Side-chain replacements in an antibody Fv against a DUF1905 domain-containing protein

The target is a DUF1905 domain-containing protein: MIITFEAELWSWTARRADSWTFVSLPTDVSEEIRELPGPPRRGFGSLRVRVTVGDSTWATSIFPDKERSCYVLPVKRSIREAEAIEAGDVTTVRLELLD

The starting Fv, with its heavy (HC) and light (LC) chains each numbered sequentially: VH: EVQLVESGGGLVQPGGSLRLSCAASGFSLVMSEMNWVRQAPGKGLEWVGEIGIIFDGGTTHYAESVKGRFTISRDDSKNSLYLQMNSLKTEDTAVYYCARLKPSDFDNSPSGYYEAPWGQGTTVTVSS VL: DIVMTQTPLSLSVTPGQPASISCKSSQSLVDVFGDAWLNWVLQKPGQSPQRLIYEASNRASGVPDRFSGSGSGTDFTLKISRVEAEDVGVYYCMQTEYRPTFGQGTKLEIK

This is the structural model for those sequences.
Amino acid sequence: MIITFEAELWSWTARRADSWTFVSLPTDVSEEIRELPGPPRRGFGSLRVRVTVGDSTWATSIFPDKERSCYVLPVKRSIREAEAIEAGDVTTVRLELLD
Amino acid sequence: EVQLVESGGGLVQPGGSLRLSCAASGFSLVMSEMNWVRQAPGKGLEWVGEIGIIFDGGTTHYAESVKGRFTISRDDSKNSLYLQMNSLKTEDTAVYYCARLKPSDFDNSPSGYYEAPWGQGTTVTVSS
Amino acid sequence: DIVMTQTPLSLSVTPGQPASISCKSSQSLVDVFGDAWLNWVLQKPGQSPQRLIYEASNRASGVPDRFSGSGSGTDFTLKISRVEAEDVGVYYCMQTEYRPTFGQGTKLEIK
């Protein structure tokens, strides 16, 4: 299953001032993924995915976020630097779920 | 430097309670699936339980042998993990480790996953 | 729960000789990307466990190249090409594809 969407990068900051950058999958896409008959979810409901942003392609996981009722995708610093993107930017995300 | 330090072990009577602490440095606990693992004297490693990352609401899972008696929690402001042990039995006598058993997809490392660290352990003795 | 079975449970090895430890899982540990979530952990006498091998075959930082891991699916092997005195301890396989579980451990001793 291959999904393409636009998403805004956003920051999450821990109380210790550590921060992480994510995109949220659209709610309708998240529900479609949640209903897929497929491989068992990992212990906390995460899924392995292959992601493409700009010229970067990498393997990572998407995680269910109960407060946002969607999956979230971490966007590591090395990717953000390679693609010259930061929190607040909108980017096109191509996401491949392997079943 | 990534480090985990357990504390709070001691001698306790059967039926008693004890709270273990695990202080983390060099990474944020809230973005790591964290685990407690124990080792009874002369025995192998036994998984005790886990706590998920912040986004799943702090979901916990436990080994059947401790379910209902042990509770895992964390304090983000102290970057610390806790194991509350109630209704202790002599079979709970062990060295208790906190551990990050999986690398995190959330680490800001240029190469991806961090090494999964283990703490030094804290000893719990349940004896009359 | 995933059962992890190690063989042998005890090894006595002459220094400089090879050693091999088998780990079998009750279910495949390979994800959809082909990554095997099998780890090898060493606990030296009086120490905490330390990671040797992750993802079946990758050495952790600082682990000598005489240690190698192999296998896929349900069958995995840790090899030490030439055992040294510092290699004594108990070796555990551990899976993290599911709720973590450990093998029974293999005690390595020097003859």

All structures and effects on binding described here are predicted by computation, and none has been measured.

1. The first mutant is HC F55D/N108D. HC F55, in CDR-H2, lies against target W10, W12, F22, D65 and V72 and shares a backbone hydrogen bond with target K66, while HC N108, in CDR-H3, bonds to the backbone of target S19. The mutant scores far below the starting design, which remains the template, the best design so far. No reliable pose emerges. Putting a charge into an aromatic patch is a plausible cause, though this pair cannot separate the two replacements.

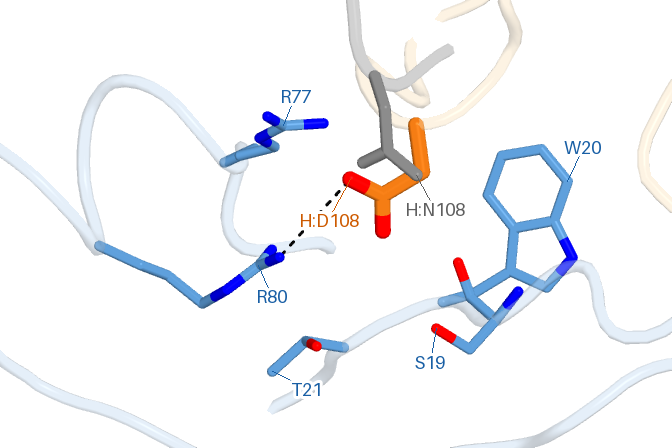
HC N108D is shown near target S19, W20 and R77, with the old side chain gray, the new one orange and target residues blue. Throughout, dashed lines are the polar contacts of just the one model drawn; the discussion ignores those that don't recur across predictions.

2. HC V30Q/F55W enlarges the same phenylalanine and replaces a CDR-H1 valine that touches target W12. This is expected to reduce affinity. HC Q30 only grazes the target, HC W55 gains target F63 but loses W10 and D65, and both backbone bonds from this CDR-H2 stretch to target K66 disappear. The larger ring may displace the loop.

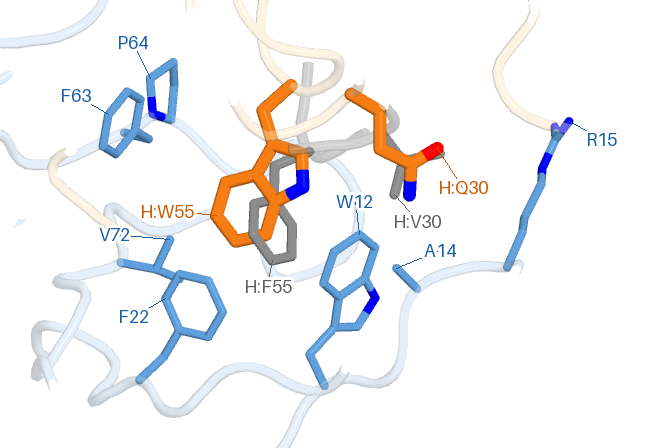
HC V30Q/F55W is shown with target W12, A14, R15, F22, F63 and V72.

3. HC G112L adds a side chain at a CDR-H3 position with no stable target contact. Predicted affinity is essentially unchanged, and the template stays. The leucine finds no lasting partner either, which probably explains the tolerance.

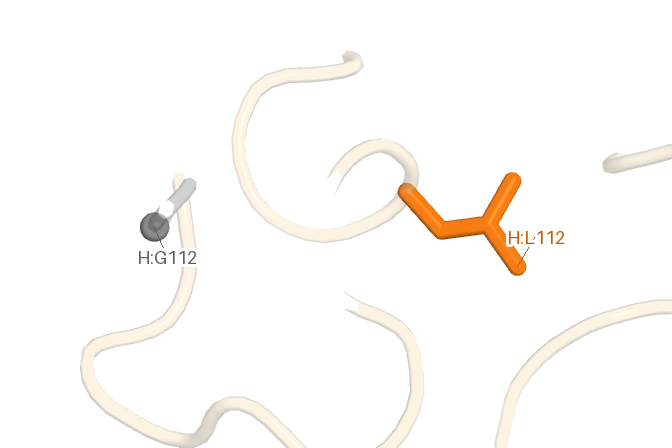
HC G112L is shown with the old binder superimposed on the new pose and no target residue close enough to draw.

4. HC I54V/D107A shortens an isoleucine resting on target W12 and an aspartate with no consistent contact. The mutant scores level with the template and is not kept. HC V54 still reaches target W12 and HC A107 merely brushes target W20, so little seems gained or lost.

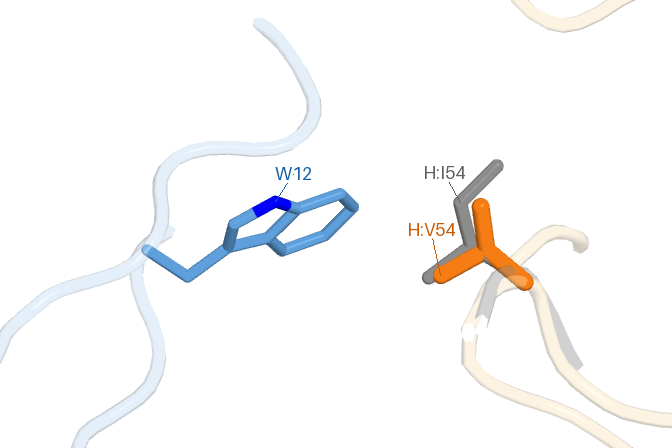
HC I54V is shown beside target W12.

5. In HC I51V/I54R, the first isoleucine lightly touches target F44 and the second sits on target W12. The pair scores below the template. HC R54 keeps that contact, but HC F55 loses its own with target W12, and the backbone bonds from HC F55 and D56 to target K66 break. A long, charged side chain may unsettle its neighbours, although HC I51V could contribute.

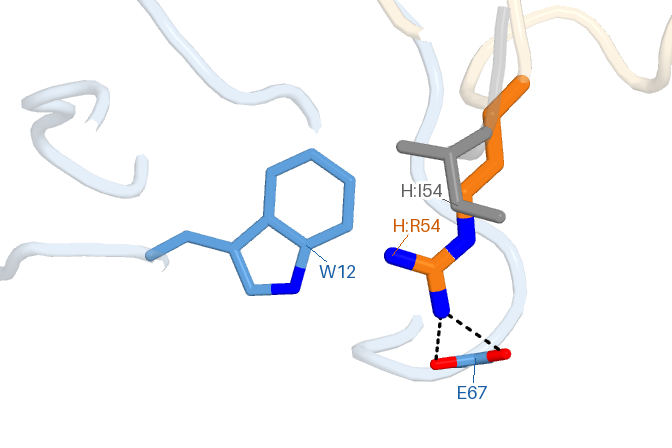
HC I54R is shown with target W12 and E67.

6. HC F55D alone removes the ring lying among target W10, W12, F22 and V72. It is expected to reduce affinity sharply, and the complex cannot be modelled with confidence. This replacement is thus enough to produce a loss like the first mutant's, probably because aspartate sheds nonpolar contact and is costly to bury.

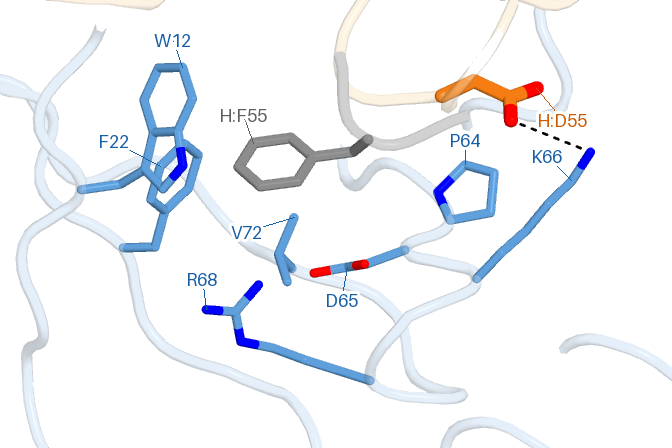
HC F55D is shown among target W12, F22, D65, K66 and V72.

7. HC D56Q replaces an aspartate that meets target F44 and makes a backbone hydrogen bond to target K66. The mutant scores about the same as the template, which is retained. Glutamine keeps the F44 contact without the bond, suggesting that neither the bond nor the charge is essential.

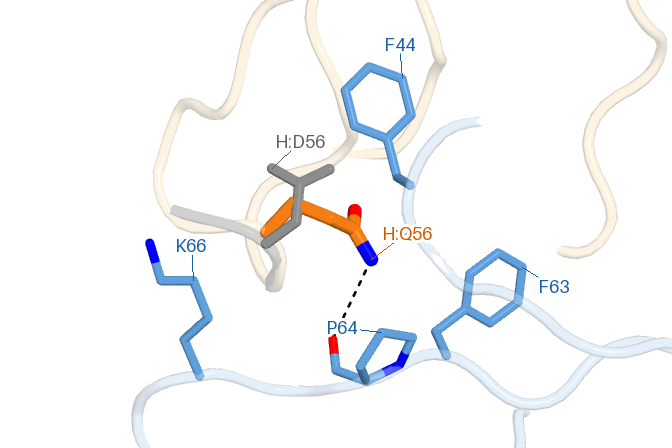
HC D56Q is shown with target F44, F63, P64 and K66.

8. HC F106I/LC F33L makes two aromatic residues aliphatic. HC F106 contacts target W20, F22, F63 and P74, with a backbone bond to W20; LC F33, in CDR-L1, covers target R48, V49, R50 and L98. The mutant scores above the template and takes its place. HC I106 keeps the same partners, LC L33 meets target R48, A59 and L98, and HC D105 gains a salt bridge to target R48 and packing against S61. Smaller side chains may let the loops settle closer, but neither replacement can be credited alone.

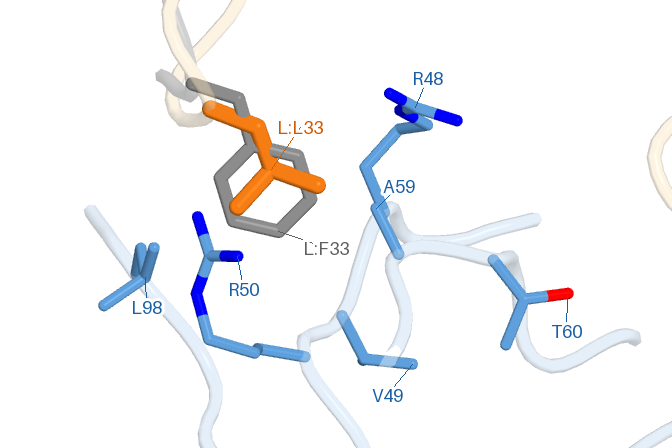
LC F33L is shown with target R48, V49, R50, A59 and L98.

9. HC V30M/I54V alters two residues that lean on target W12. No appreciable change in affinity is expected, and neither replacement is carried forward. Both new side chains still meet the tryptophan, which appears to accept nonpolar partners of different sizes.

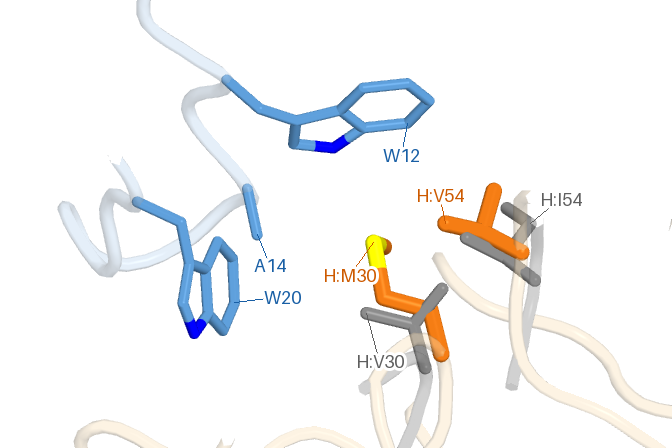
HC V30M/I54V is shown near target W12, A14 and W20.

10. HC G52I/F55V replaces a glycine that skims target F44 and the ring contacting target W10, F22, D65 and V72. The result falls far below the template, with no trustworthy pose to inspect. Valine may be too small to cover the aromatic patch, and isoleucine may crowd the loop.

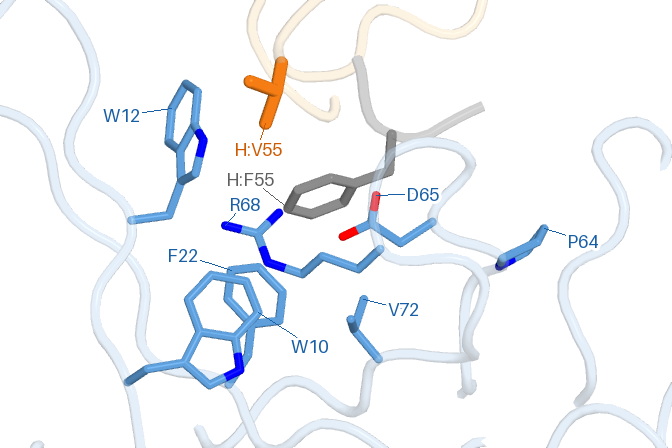
HC F55V is superimposed on the earlier design's pose, with target W10, W12, F22, D65 and V72.

11. HC I106L moves the branch point of the side chain facing target W20, F22, F63 and P74. It is expected to enhance affinity, and the mutant becomes the template. Leucine keeps the backbone bond to target W20 and the packing against F22, F63 and P74, but no longer lies against W20. These contacts do not explain the gain; a more comfortable shape is one possibility.

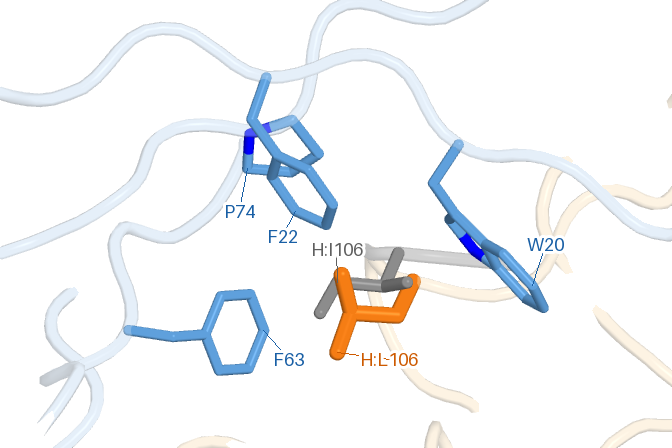
HC I106L is shown among target W20, F22, F63 and P74.

12. HC E50Y/T59W puts aromatic rings at two positions touching target F44, with HC T59 also hydrogen-bonded to target K66. A large reduction in affinity is predicted. HC Y50 stays on target F44, but HC W59 shifts to target G45. HC D56 loses its hold on target F44 and K66, and HC S28 its bond to target D18, so the added bulk seems to disturb the wider interface.

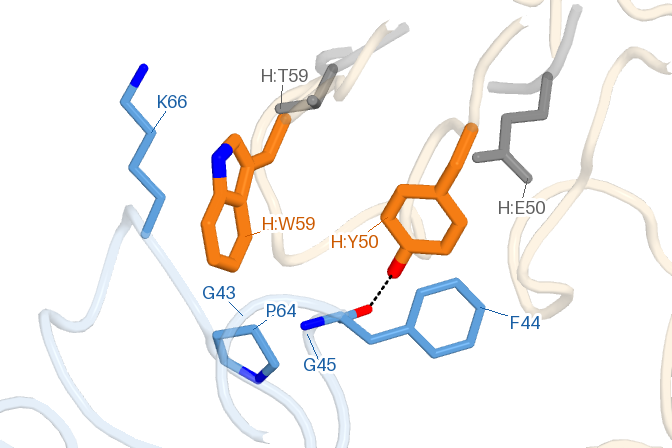
HC E50Y/T59W is shown with target G43, F44, G45 and K66.

13. HC G52P/D56S changes the glycine at the edge of target F44 and the aspartate contacting target F44 and K66. This mutant scores below the template. Proline presses against F44, but serine makes only faint contacts, and HC T59 loses both target F44 and K66. Both mutants lacking HC G52 fare poorly, hinting that the loop needs glycine's small size or flexibility, though neither isolates it.

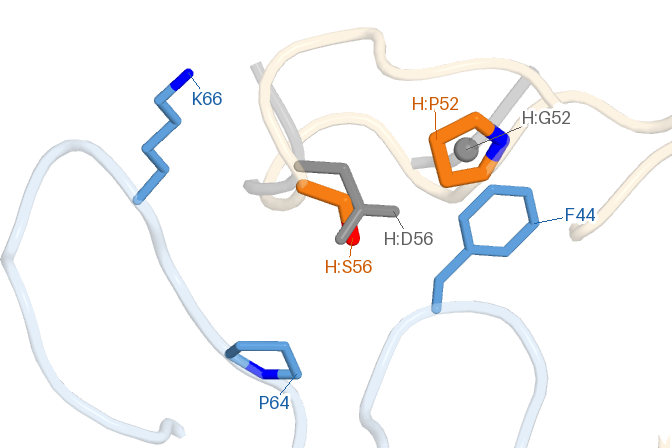
HC G52P/D56S is shown with target F44, P64 and K66.

14. HC E33M/LC D35W removes two acids: HC E33 lies against target F44, and LC D35 forms a salt bridge with target R48. The pair is expected to reduce affinity greatly. Methionine preserves the F44 contact, but tryptophan hardly reaches R48, and the bridge from HC D105 to that arginine also goes, as does the bond from HC S28 to target D18. Lost charge pairing is a likely contributor.

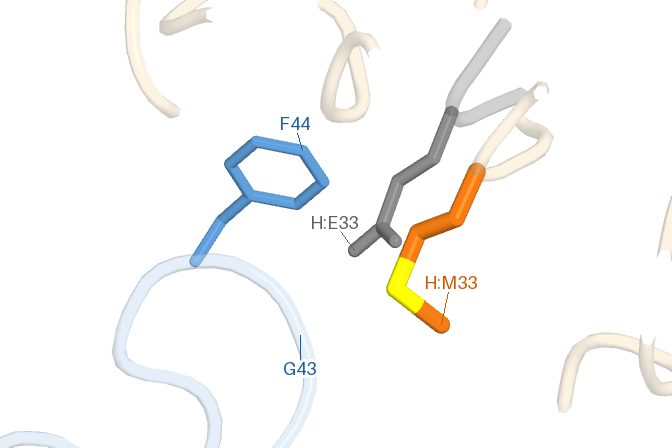
HC E33M is shown beside target G43 and F44.

15. HC S28T/D56Y replaces a CDR-H1 serine that bonds to target D18 and touches W20, along with the aspartate at target F44 and K66. Scoring above the template, it becomes the new one. HC T28 keeps the serine's contacts and adds target W12 and A14, while HC Y56 spreads across target F44, F63 and P64. Broader nonpolar contact, from either or both, apparently outweighs losses that include the bonds from HC positions 56 and 59 to target K66.

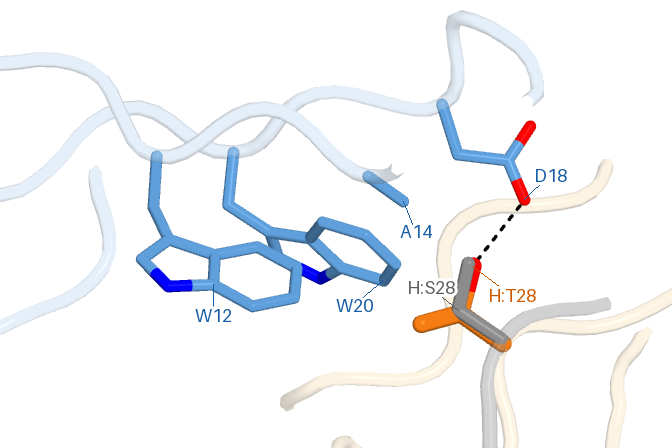
HC S28T is shown with target W12, A14, D18 and W20.

16. HC I54K puts lysine where isoleucine rests on target W12. The mutant scores far below the template and yields no dependable pose. Since valine is tolerated here and the arginine-containing mutant loses ground, the position probably needs a compact, uncharged side chain.

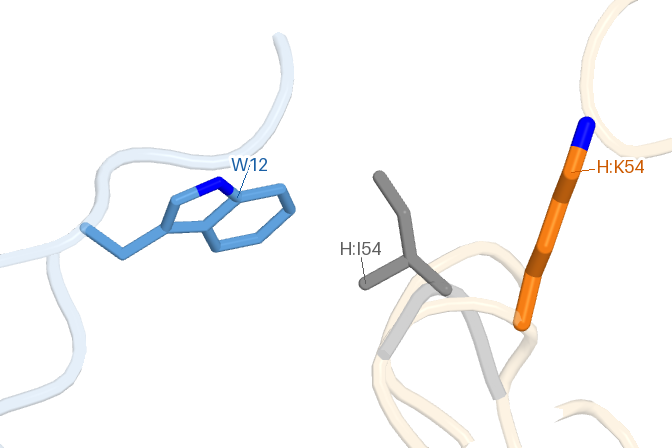
HC I54K is shown next to target W12.

17. HC E33D/I54K combines that replacement at target W12 with a shortening of the glutamate on target F44. Affinity is expected to drop steeply. HC D33 still meets F44, but HC K54 has no stable partner, HC T28 loses target W12 and W20, and HC I53 loses target F63. Lysine alone suffices for a large loss, so the aspartate's effect is unclear.

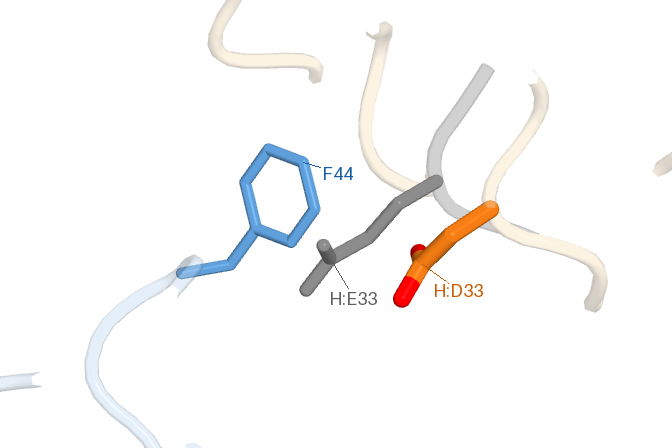
HC E33D is shown next to target F44.

18. HC N108D puts a charge on a residue that now lies against target W20. It scores on a par with the template and is not adopted. Aspartate leaves W20 and just reaches target R77, while LC V32 picks up target R48 and L98. This tolerance supports HC F55D as the main cause of the first mutant's loss.

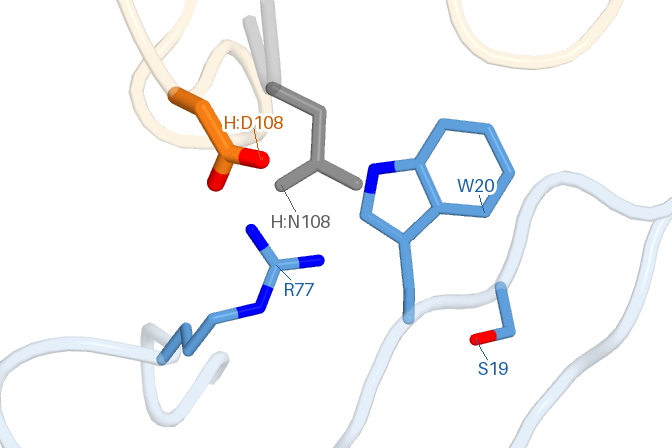
HC N108D is shown with target S19, W20 and R77.

The best design overall is mutant 15, which carries HC S28T/D56Y/F106L and LC F33L and scores far above the start: VH: EVQLVESGGGLVQPGGSLRLSCAASGFTLVMSEMNWVRQAPGKGLEWVGEIGIIFYGGTTHYAESVKGRFTISRDDSKNSLYLQMNSLKTEDTAVYYCARLKPSDLDNSPSGYYEAPWGQGTTVTVSS VL: DIVMTQTPLSLSVTPGQPASISCKSSQSLVDVLGDAWLNWVLQKPGQSPQRLIYEASNRASGVPDRFSGSGSGTDFTLKISRVEAEDVGVYYCMQTEYRPTFGQGTKLEIK

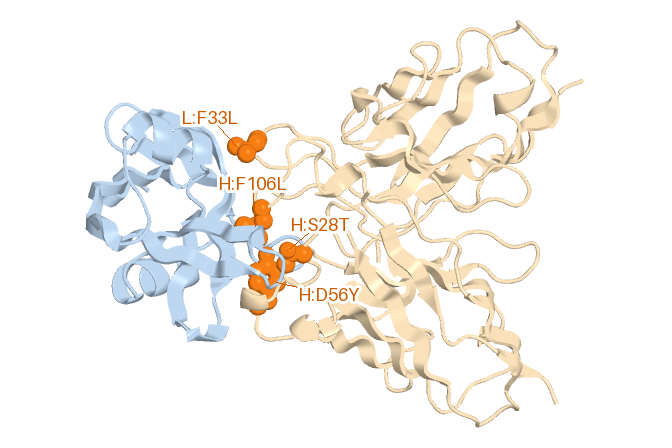
The final complex is shown with the target pale blue, the binder pale orange and the side chains that differ from the start as orange spheres.

The predictions favor a binder that covers this target's aromatic residues with well-fitted nonpolar side chains. In CDR-H2, that means phenylalanine at HC 55 against target W10, F22 and V72, and isoleucine or valine at HC 54 against target W12. At HC 106, leucine is preferred to isoleucine against target F22, F63 and P74, with the backbone bonded to target W20. HC T28 at target W12, D18 and W20, HC Y56 across target F44, F63 and P64, and LC L33 beside target R48 and L98 are also favored, although each is tested only as part of a pair. Polar contacts from HC D105 to target S61 and from LC E97 to target R42 accompany this packing, but are not probed by replacement.

The predictions argue against a positive charge at HC 54 or aspartate at HC 55. On the weaker evidence of paired replacements, they also disfavor resizing HC F55, replacing HC G52, crowding target F44 with large rings at HC 50 and 59, and exchanging the acids HC E33 and LC D35 for nonpolar residues.